# Changing a nanobody against a YcfA family protein

The starting design is a 120-residue nanobody modelled against a YcfA family protein. Every structure and binding outcome here is computed, not measured.

Target sequence: MPAWKAIKWRELVIFLKEAGFEGPYSGGKHQYLVKGELKLTIPNPHEADISIGLLSKILKQAHISRDEWEKL

Starting design: QVQLQESGGGLVQAGGSLRLSCAASGSISSGDDVGWYRQAPGKQRELVAAIFKGDGTSYANSVKGRFTISRDNAANTVYLQMNSLKPEDTAVYYCNVLIRRRRRKIDEYWGQGTQVTVSS

Predicted starting complex, target first:
């Protein structure tokens, strides 16, 4: 089975927008994207990769399955 | 292949303004994702501003309210308007373009950089 792959912050945003999210928007200490009534919190931009653990949590909150993610 | 050329840097007094431009050549689409980075001597490069397809934007906290990223799709150019400049903004500024090629593939391109120097 392919494993989750770490990605950069700007790449995460690109893929989420292709999955139908809008944004990013600033929410104080965090940024967020929206899809319908779903508000998805993501970290502020930084140079370091988004860890595999954090990515998994974000995708669960986004209701994006592993199959959907890998097709992006 | 994409080539990026930054311009608009220079010397400016604190409190002043500059507008940086990033002109792209080659096959770049006007809907691609563009970021401005800066690097001061002895410091790590940092993302300053980003603009995404659909015109969502994001800024580093240190520049919010002072800097504005924008694009002109007809000119294939992205701008960074820098107002209320501080000596701490002194750095080489780099344009960076991310291009989605296909599933899971994003290509990254860098410009050569333009120097911004803010004197007190």
């Amino acid at each position: 089975m392919p494993a989750w792959k770490a990605i950069k912050w700007r790449e995460l945003v690109i893929f989420l927008k292709e999955a139908g999210f809008e944004g990013p928007y600033s929410g104080g200490k965090h940024q967020y994207l929206v899809k319908g009534e779903l508000k998805l919190t993501i970290p502020n931009p930084h140079e370091a990769d988004i860890s595999i653990g954090l990515l998994s949590k974000i995708l669960k909150q986004a209701h994006i399955s592993r199959d959907e993610w890998e097709k992006l | 292949q994409v080539q990026l050329q930054e311009s608009g840097g220079g010397l400016v007094q604190a409190g002043g303004s500059l507008r940086l431009s990033c002109a792209a050549s080659g096959s770049i689409s006007s809907g691609d994702d563009v970021g401005w980075y800066r690097q001061a001597p002895g410091k790590q490069r940092e993302l300053v501003a980003a603009i995404f397809k659909g015109d969502g934007t994001s800024y580093a906290n240190s520049v919010k309210g002072r800097f504005t990223i924008s694009r002109d799709n007809a000119a294939n150019t992205v701008y960074l308007q820098m107002n209320s400049l501080k000596p701490e903004d002194t750095a080489v500024y780099y344009c960076n373009v991310l291009i989605r090629r296909r599933r899971r593939k994003i290509d990254e391109y860098w410009g050569q950089g333009t120097q911004v120097t803010v004197s007190s």

Numbering is sequential along each chain and follows no antibody scheme. Residues belong to the binder unless marked as the target's.

The nanobody sits across a target helix, surrounding target R10 with D33, Y37, L47, F52, N96 and L98. On one side, CDR2 reaches target W9, K17, P24 and Q31. On the other, an arginine-rich CDR3 covers target F15 and the target's C-terminal residues W69 to L72. Each trial changes the best design so far, called the incumbent, and is compared with it.

## Trial 1: D33W+V34E+I106H

D33W+V34E+I106H would be expected to bind more weakly than the incumbent. In CDR1, W33 lies against target W9, R10 and I14 but loses the backbone hydrogen bond to that arginine, while E34 makes no lasting contact. In CDR3, H106 keeps target F15 but gives up the isoleucine's contacts with target E11 and I14. Any of the three changes could be responsible.

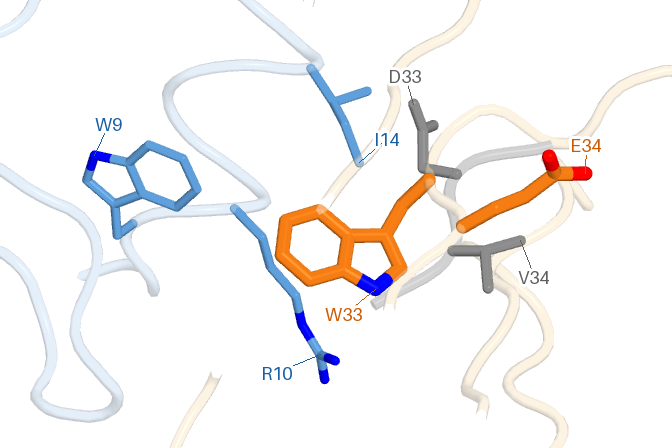
D33W and V34E near target W9, R10 and I14, with old side chains gray, new ones orange and target residues blue. Only one of the repeated predictions is pictured each time, with dashes for its possible hydrogen bonds; some don't hold up in repeat predictions, and the text doesn't count them.

## Trial 2: V34L+R104Y

There is reason to expect that V34L+R104Y weakens binding. L34, like the valine, only grazes target R10. In CDR3, R104 rests on target F15, W69, E70 and L72 and makes two hydrogen bonds to the target backbone. Y104 exchanges all this for contact with target P2, which seems the likelier cause.

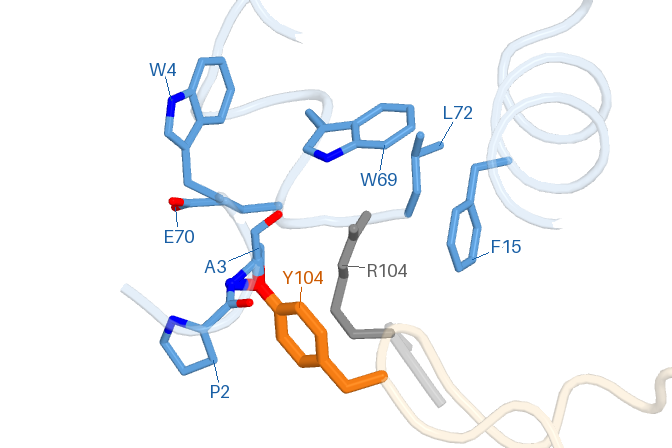
R104Y among target P2, F15, W69, E70 and L72.

## Trial 3: T57G

The T57G variant is predicted to bind more weakly than the incumbent. T57 in CDR2 just brushes target P24, and the glycine makes no stable contact. S58 loses its hydrogen bond to target Q31, and N96 its backbone bond to target R10. Glycine's flexibility may unsettle its neighbours in this design.

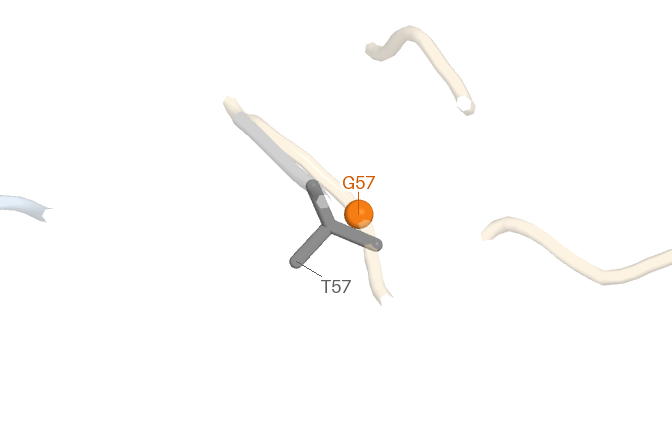
T57G, with no target residue near enough to be drawn.

## Trial 4: K53R

The computed result for K53R is essentially unaltered binding. The CDR2 arginine keeps the backbone hydrogen bond to target K17, adds another bond to it, and forms a salt bridge with target E18. Meanwhile R100 leaves target F15, perhaps offsetting the gain. The incumbent keeps K53.

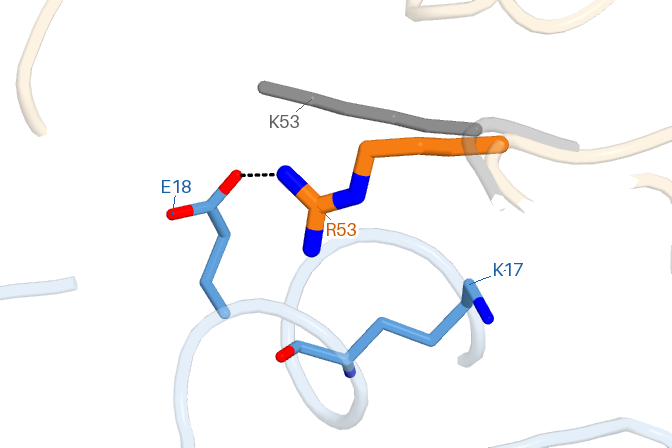
K53R beside target K17 and E18.

## Trial 5: F52I

With F52I in place, the binder is predicted to underperform the incumbent. F52 in CDR2 spans target W9, R10, V13, K17 and P24. Isoleucine gains target I14 and a backbone hydrogen bond to target K17, but no longer packs against that lysine or target R10. A broad ring probably covers their long aliphatic stems better.

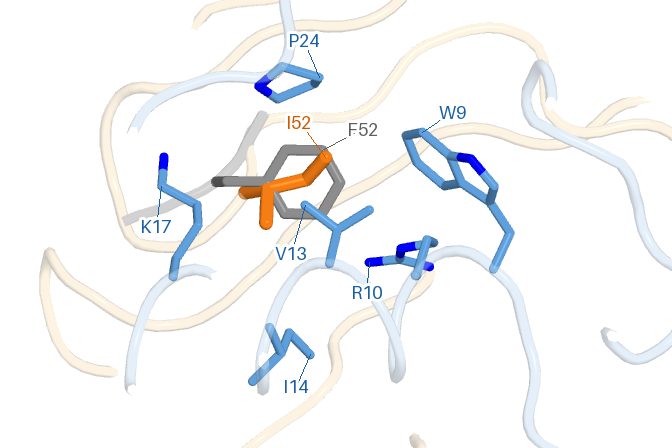
F52I among target W9, R10, V13, I14, K17 and P24.

## Trial 6: G35W

For G35W, modelled binding deteriorates sharply. G35 in CDR1 lies at the edge of contact with target R10, and the variant cannot be placed reliably on the target. There may simply be no room for an indole beside that closely surrounded arginine.

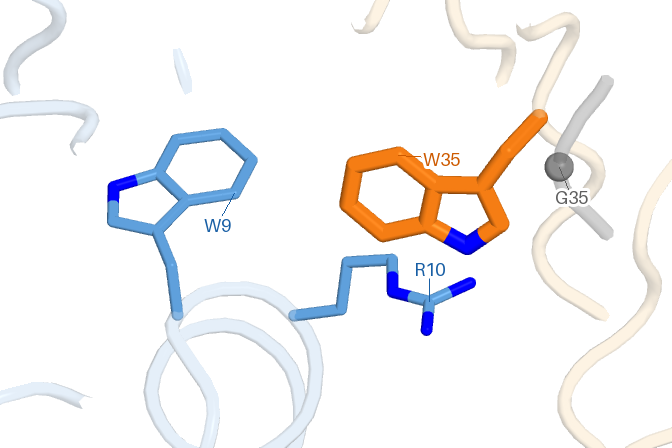
G35W near target W9 and R10.

## Trial 7: R103Y+I106V

One would expect R103Y+I106V to bind about as tightly as the incumbent. In CDR3, Y103 trades packing against target K71 and L72 for a main-chain hydrogen bond with the latter, and the shorter V106 loses target I14. F52 picks up that isoleucine and R104 gains a salt bridge with target E70, possibly compensating. Neither change is kept.

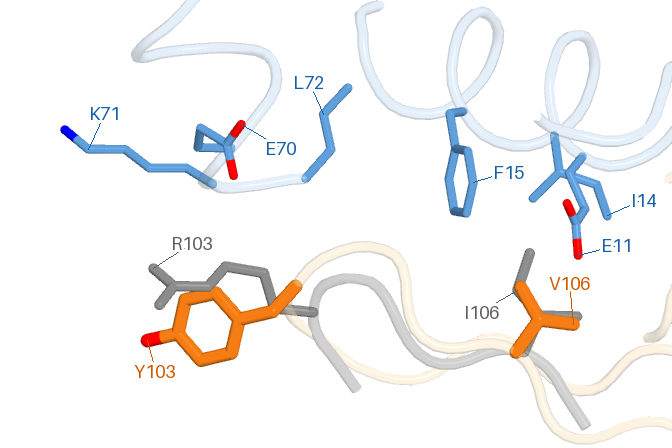
R103Y and I106V with target E11, I14, F15, K71 and L72.

## Trial 8: R104K

There is reason to expect that R104K makes binding neither stronger nor weaker. Lysine stops packing against target E70 and L72, but retains target F15 and W69 and both hydrogen bonds to the target backbone. Arginine's guanidinium group therefore appears dispensable, although the incumbent stays as it is.

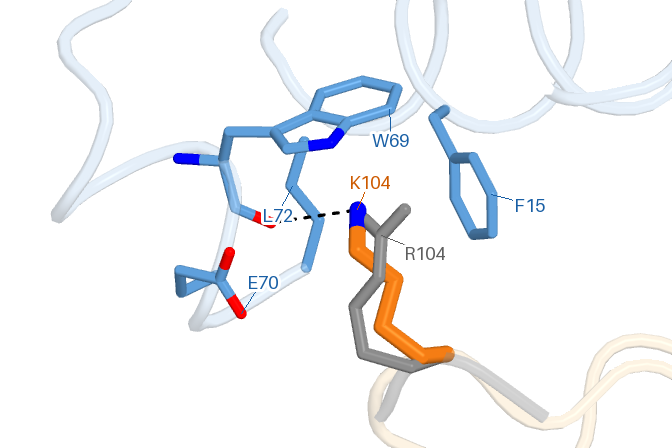
R104K beside target F15, W69, E70 and L72.

## Trial 9: A50Y+S58F+R104Q

The A50Y+S58F+R104Q variant is predicted to bind more strongly, and it becomes the incumbent. In CDR2, Y50 lies against target R10, which alanine hardly reaches. F58 gives up the serine's hydrogen bond to target Q31 but covers target W9, Q31 and P45. Q104 preserves contact with target F15 and both bonds to the target backbone.

Target R10 also gains a salt bridge from E108 while losing backbone hydrogen bonds from D33 and N96. The added aromatic packing is a plausible source of the gain, but no single change can be credited.

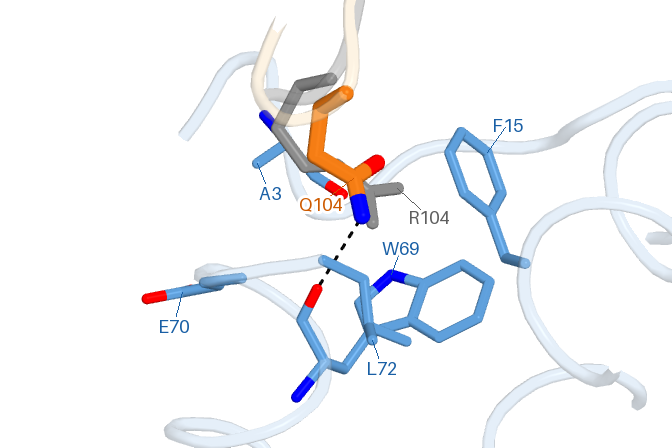
R104Q with target A3, F15, W69, E70 and L72.

## Trial 10: T57L+E108W

The computed result for T57L+E108W is much weaker binding, with no dependable bound arrangement. T57 sits at the fringe near target P24, whereas E108 in CDR3 supplies the salt bridge to target R10. Replacing that carboxylate with a bulky neutral ring is the more obvious suspect, though leucine may contribute.

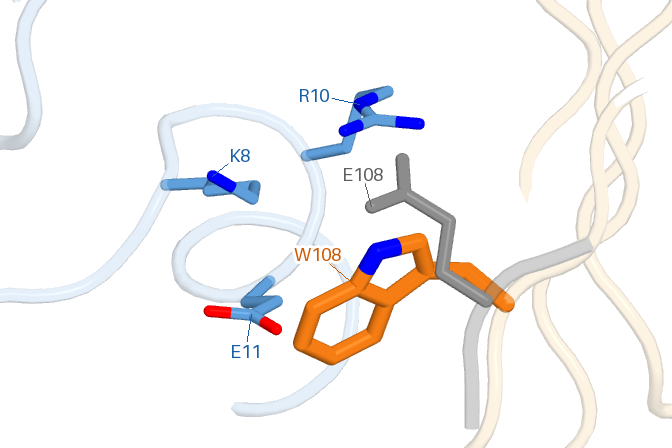
E108W laid onto the earlier design's pose, near target K8, R10 and E11.

## Trial 11: R102G

With R102G in place, the binder is predicted to outperform the incumbent, and the change is kept. Neither residue at this CDR3 position holds a contact with the target, and the one gain, Q104 against target E70, explains little. Glycine might ease the loop's turn or reduce the crowding of positive charges.

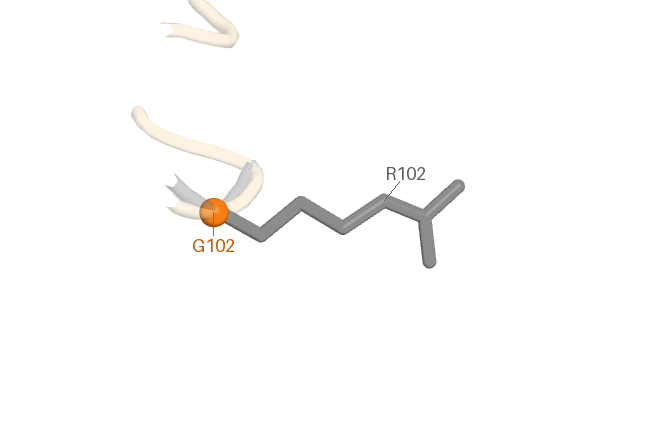
R102G, with no target residue close enough to appear.

## Trial 12: G56Y+E108I

For G56Y+E108I, predicted binding falls far below the incumbent's, and no trustworthy pose emerges. G56 in CDR2 skims target K17, G23 and P24, where tyrosine may not fit. Isoleucine also cannot form the salt bridge to target R10. As in trial 10, the loss of E108 is not tested alone.

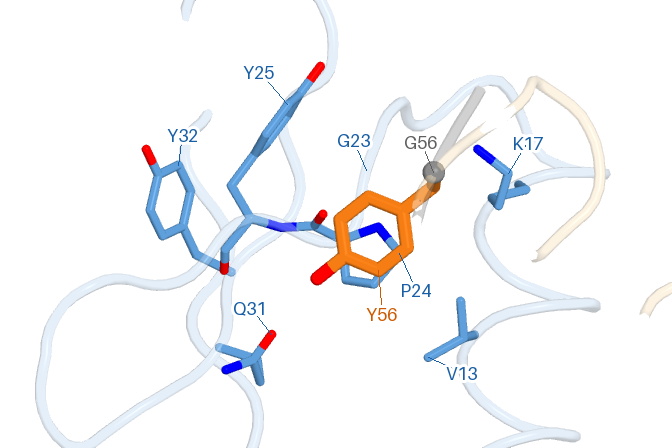
G56Y laid onto the earlier design's pose, near target K17, G23, P24 and Y25.

## Trial 13: Q104I

The Q104I variant would be expected to bind more weakly than the incumbent. Glutamine touches target F15, W69 and E70 and hydrogen-bonds to the backbone of target W69 and L72. Isoleucine abandons this site for target M1. Since tyrosine also leaves while arginine and lysine stay, the site seems to suit a long, flexible hydrogen-bond donor.

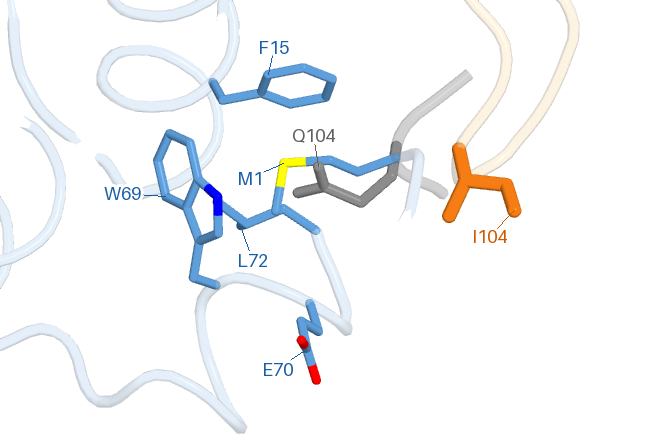
Q104I with target M1, F15, W69, E70 and L72.

## Trial 14: D33N+N96R

There is reason to expect that D33N+N96R makes binding much weaker. N33 still rests on target I14, but R96 in CDR3 replaces a hydrogen bond to target R10 with a nearby positive charge. The pose shifts, and framework Y37 loses its hold on the same arginine. Repulsion is the likely explanation, perhaps worsened by removing the negative charge of D33.

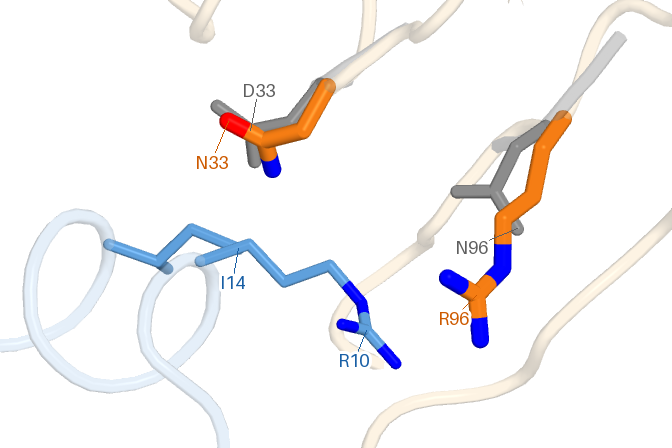
D33N and N96R near target R10 and I14.

## Trial 15: F58S+R103G+Q104R

The F58S+R103G+Q104R variant is predicted to bind far more weakly than the incumbent. S58 recovers its hydrogen bond to target Q31 but loses the ring's packing against target Q31 and P45. G103 lets go of target K71, and R104 lacks the glutamine's contacts with target E70 and L72. Thinning both flanks of the interface together may explain the size of the drop.

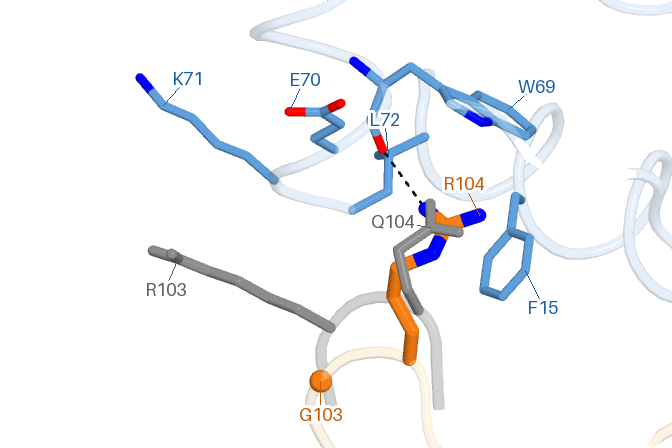
R103G and Q104R beside target F15, W69, E70, K71 and L72.

## Trial 16: K53Q+N96W

The computed result for K53Q+N96W is far weaker binding, and the variant's position on the target is uncertain. In the incumbent, K53 bonds to target K17 through backbone, which glutamine could in principle preserve. Suspicion falls more on tryptophan, which replaces a small hydrogen-bonding partner of target R10 with a large ring.

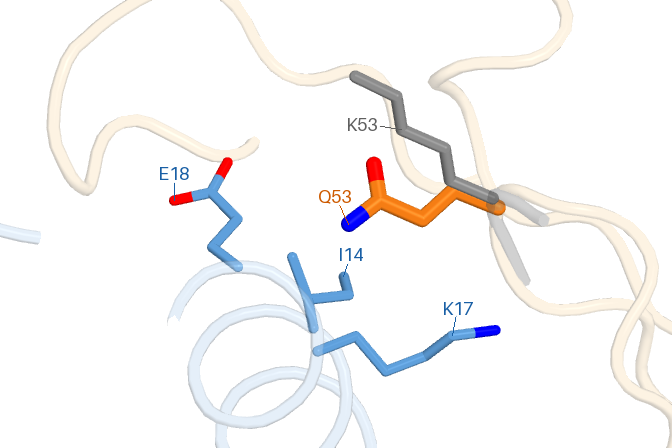
K53Q near target I14, K17 and E18.

## Trial 17: V34T+T57G

With V34T+T57G in place, the binder is expected to outperform the incumbent, and both changes are carried forward. Position 34 stays out of contact. G57 forms a main-chain hydrogen bond with target P24, which threonine only brushes. Nearby, D55 gains a salt bridge and a backbone hydrogen bond with target K17, though it also approaches the like-charged target E22.

T57G alone is unfavourable in trial 3. The difference could come from T34 or from the changes adopted in between, such as the adjacent F58.

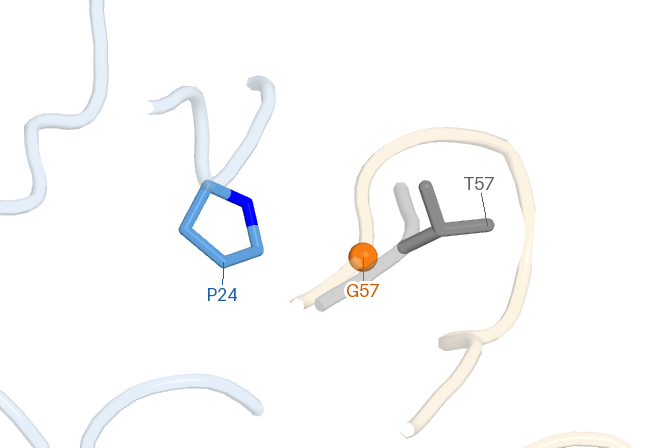
T57G beside target P24.

## Trial 18: G56E+F58W

For G56E+F58W, modelled binding declines relative to the incumbent. W58 keeps the phenylalanine's contacts and adds target P24 and a hydrogen bond to target Q31. E56, however, loses the glycine's light touch on target G23 and P24, and D55 loses hydrogen bonds to target K17 and G23. Disturbing this turn may cost more than the larger ring gains.

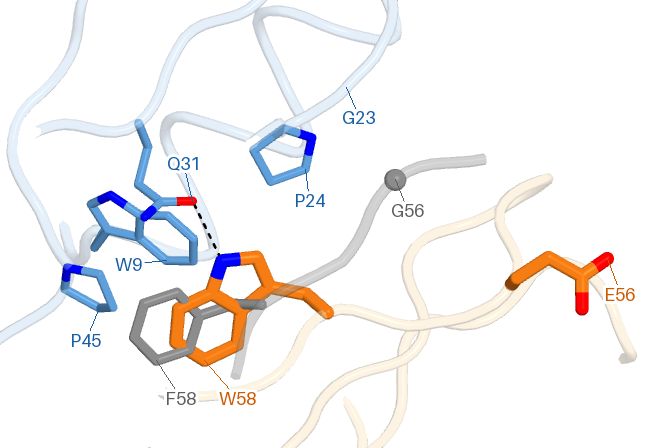
G56E and F58W with target W9, G23, P24, Q31 and P45.

## The final design

The best design comes from trial 17 and carries V34T+A50Y+T57G+S58F+R102G+R104Q. It is predicted to bind far better than the starting design, and its interface is modelled with confidence.

Final sequence: QVQLQESGGGLVQAGGSLRLSCAASGSISSGDDTGWYRQAPGKQRELVAYIFKGDGGFYANSVKGRFTISRDNAANTVYLQMNSLKPEDTAVYYCNVLIRRGRQKIDEYWGQGTQVTVSS

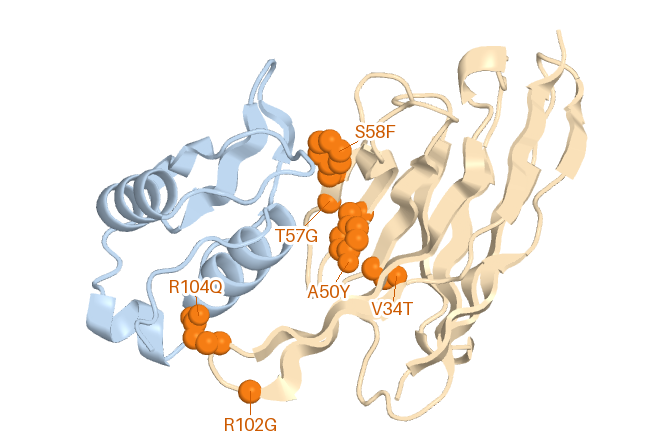
The whole final complex, with the target pale blue, the binder pale orange and side chains that differ from the start as orange spheres.

## What this target wants from a binder

The predictions favor an interface centred on target R10, with hydrogen bonds from Y37 and N96, a negative charge at 108, and packing from Y50, F52 and L98. Variants with tryptophan at 35, arginine or tryptophan at 96, or a hydrophobic residue at 108 all fare far worse, although only G35W is tested alone.

In CDR2, they favor phenylalanine at 52 and 58, covering target W9 and its surroundings. Glycine at 56 and 57 appears to let the loop lie close to target K17 and P24, but G57 is favored only in combination with other changes. Both variants with a larger residue at 56 lose ground.

In CDR3, they favor a flexible hydrogen-bond donor at 104, such as glutamine, arginine or lysine, that lies on target F15 and reaches the backbone of target W69. Isoleucine and tyrosine are best avoided there. An aliphatic residue at 106 covers the target helix, and glycine is preferred to arginine at 102 despite making no contact. Extra contacts alone, as with K53R, do not ensure stronger predicted binding.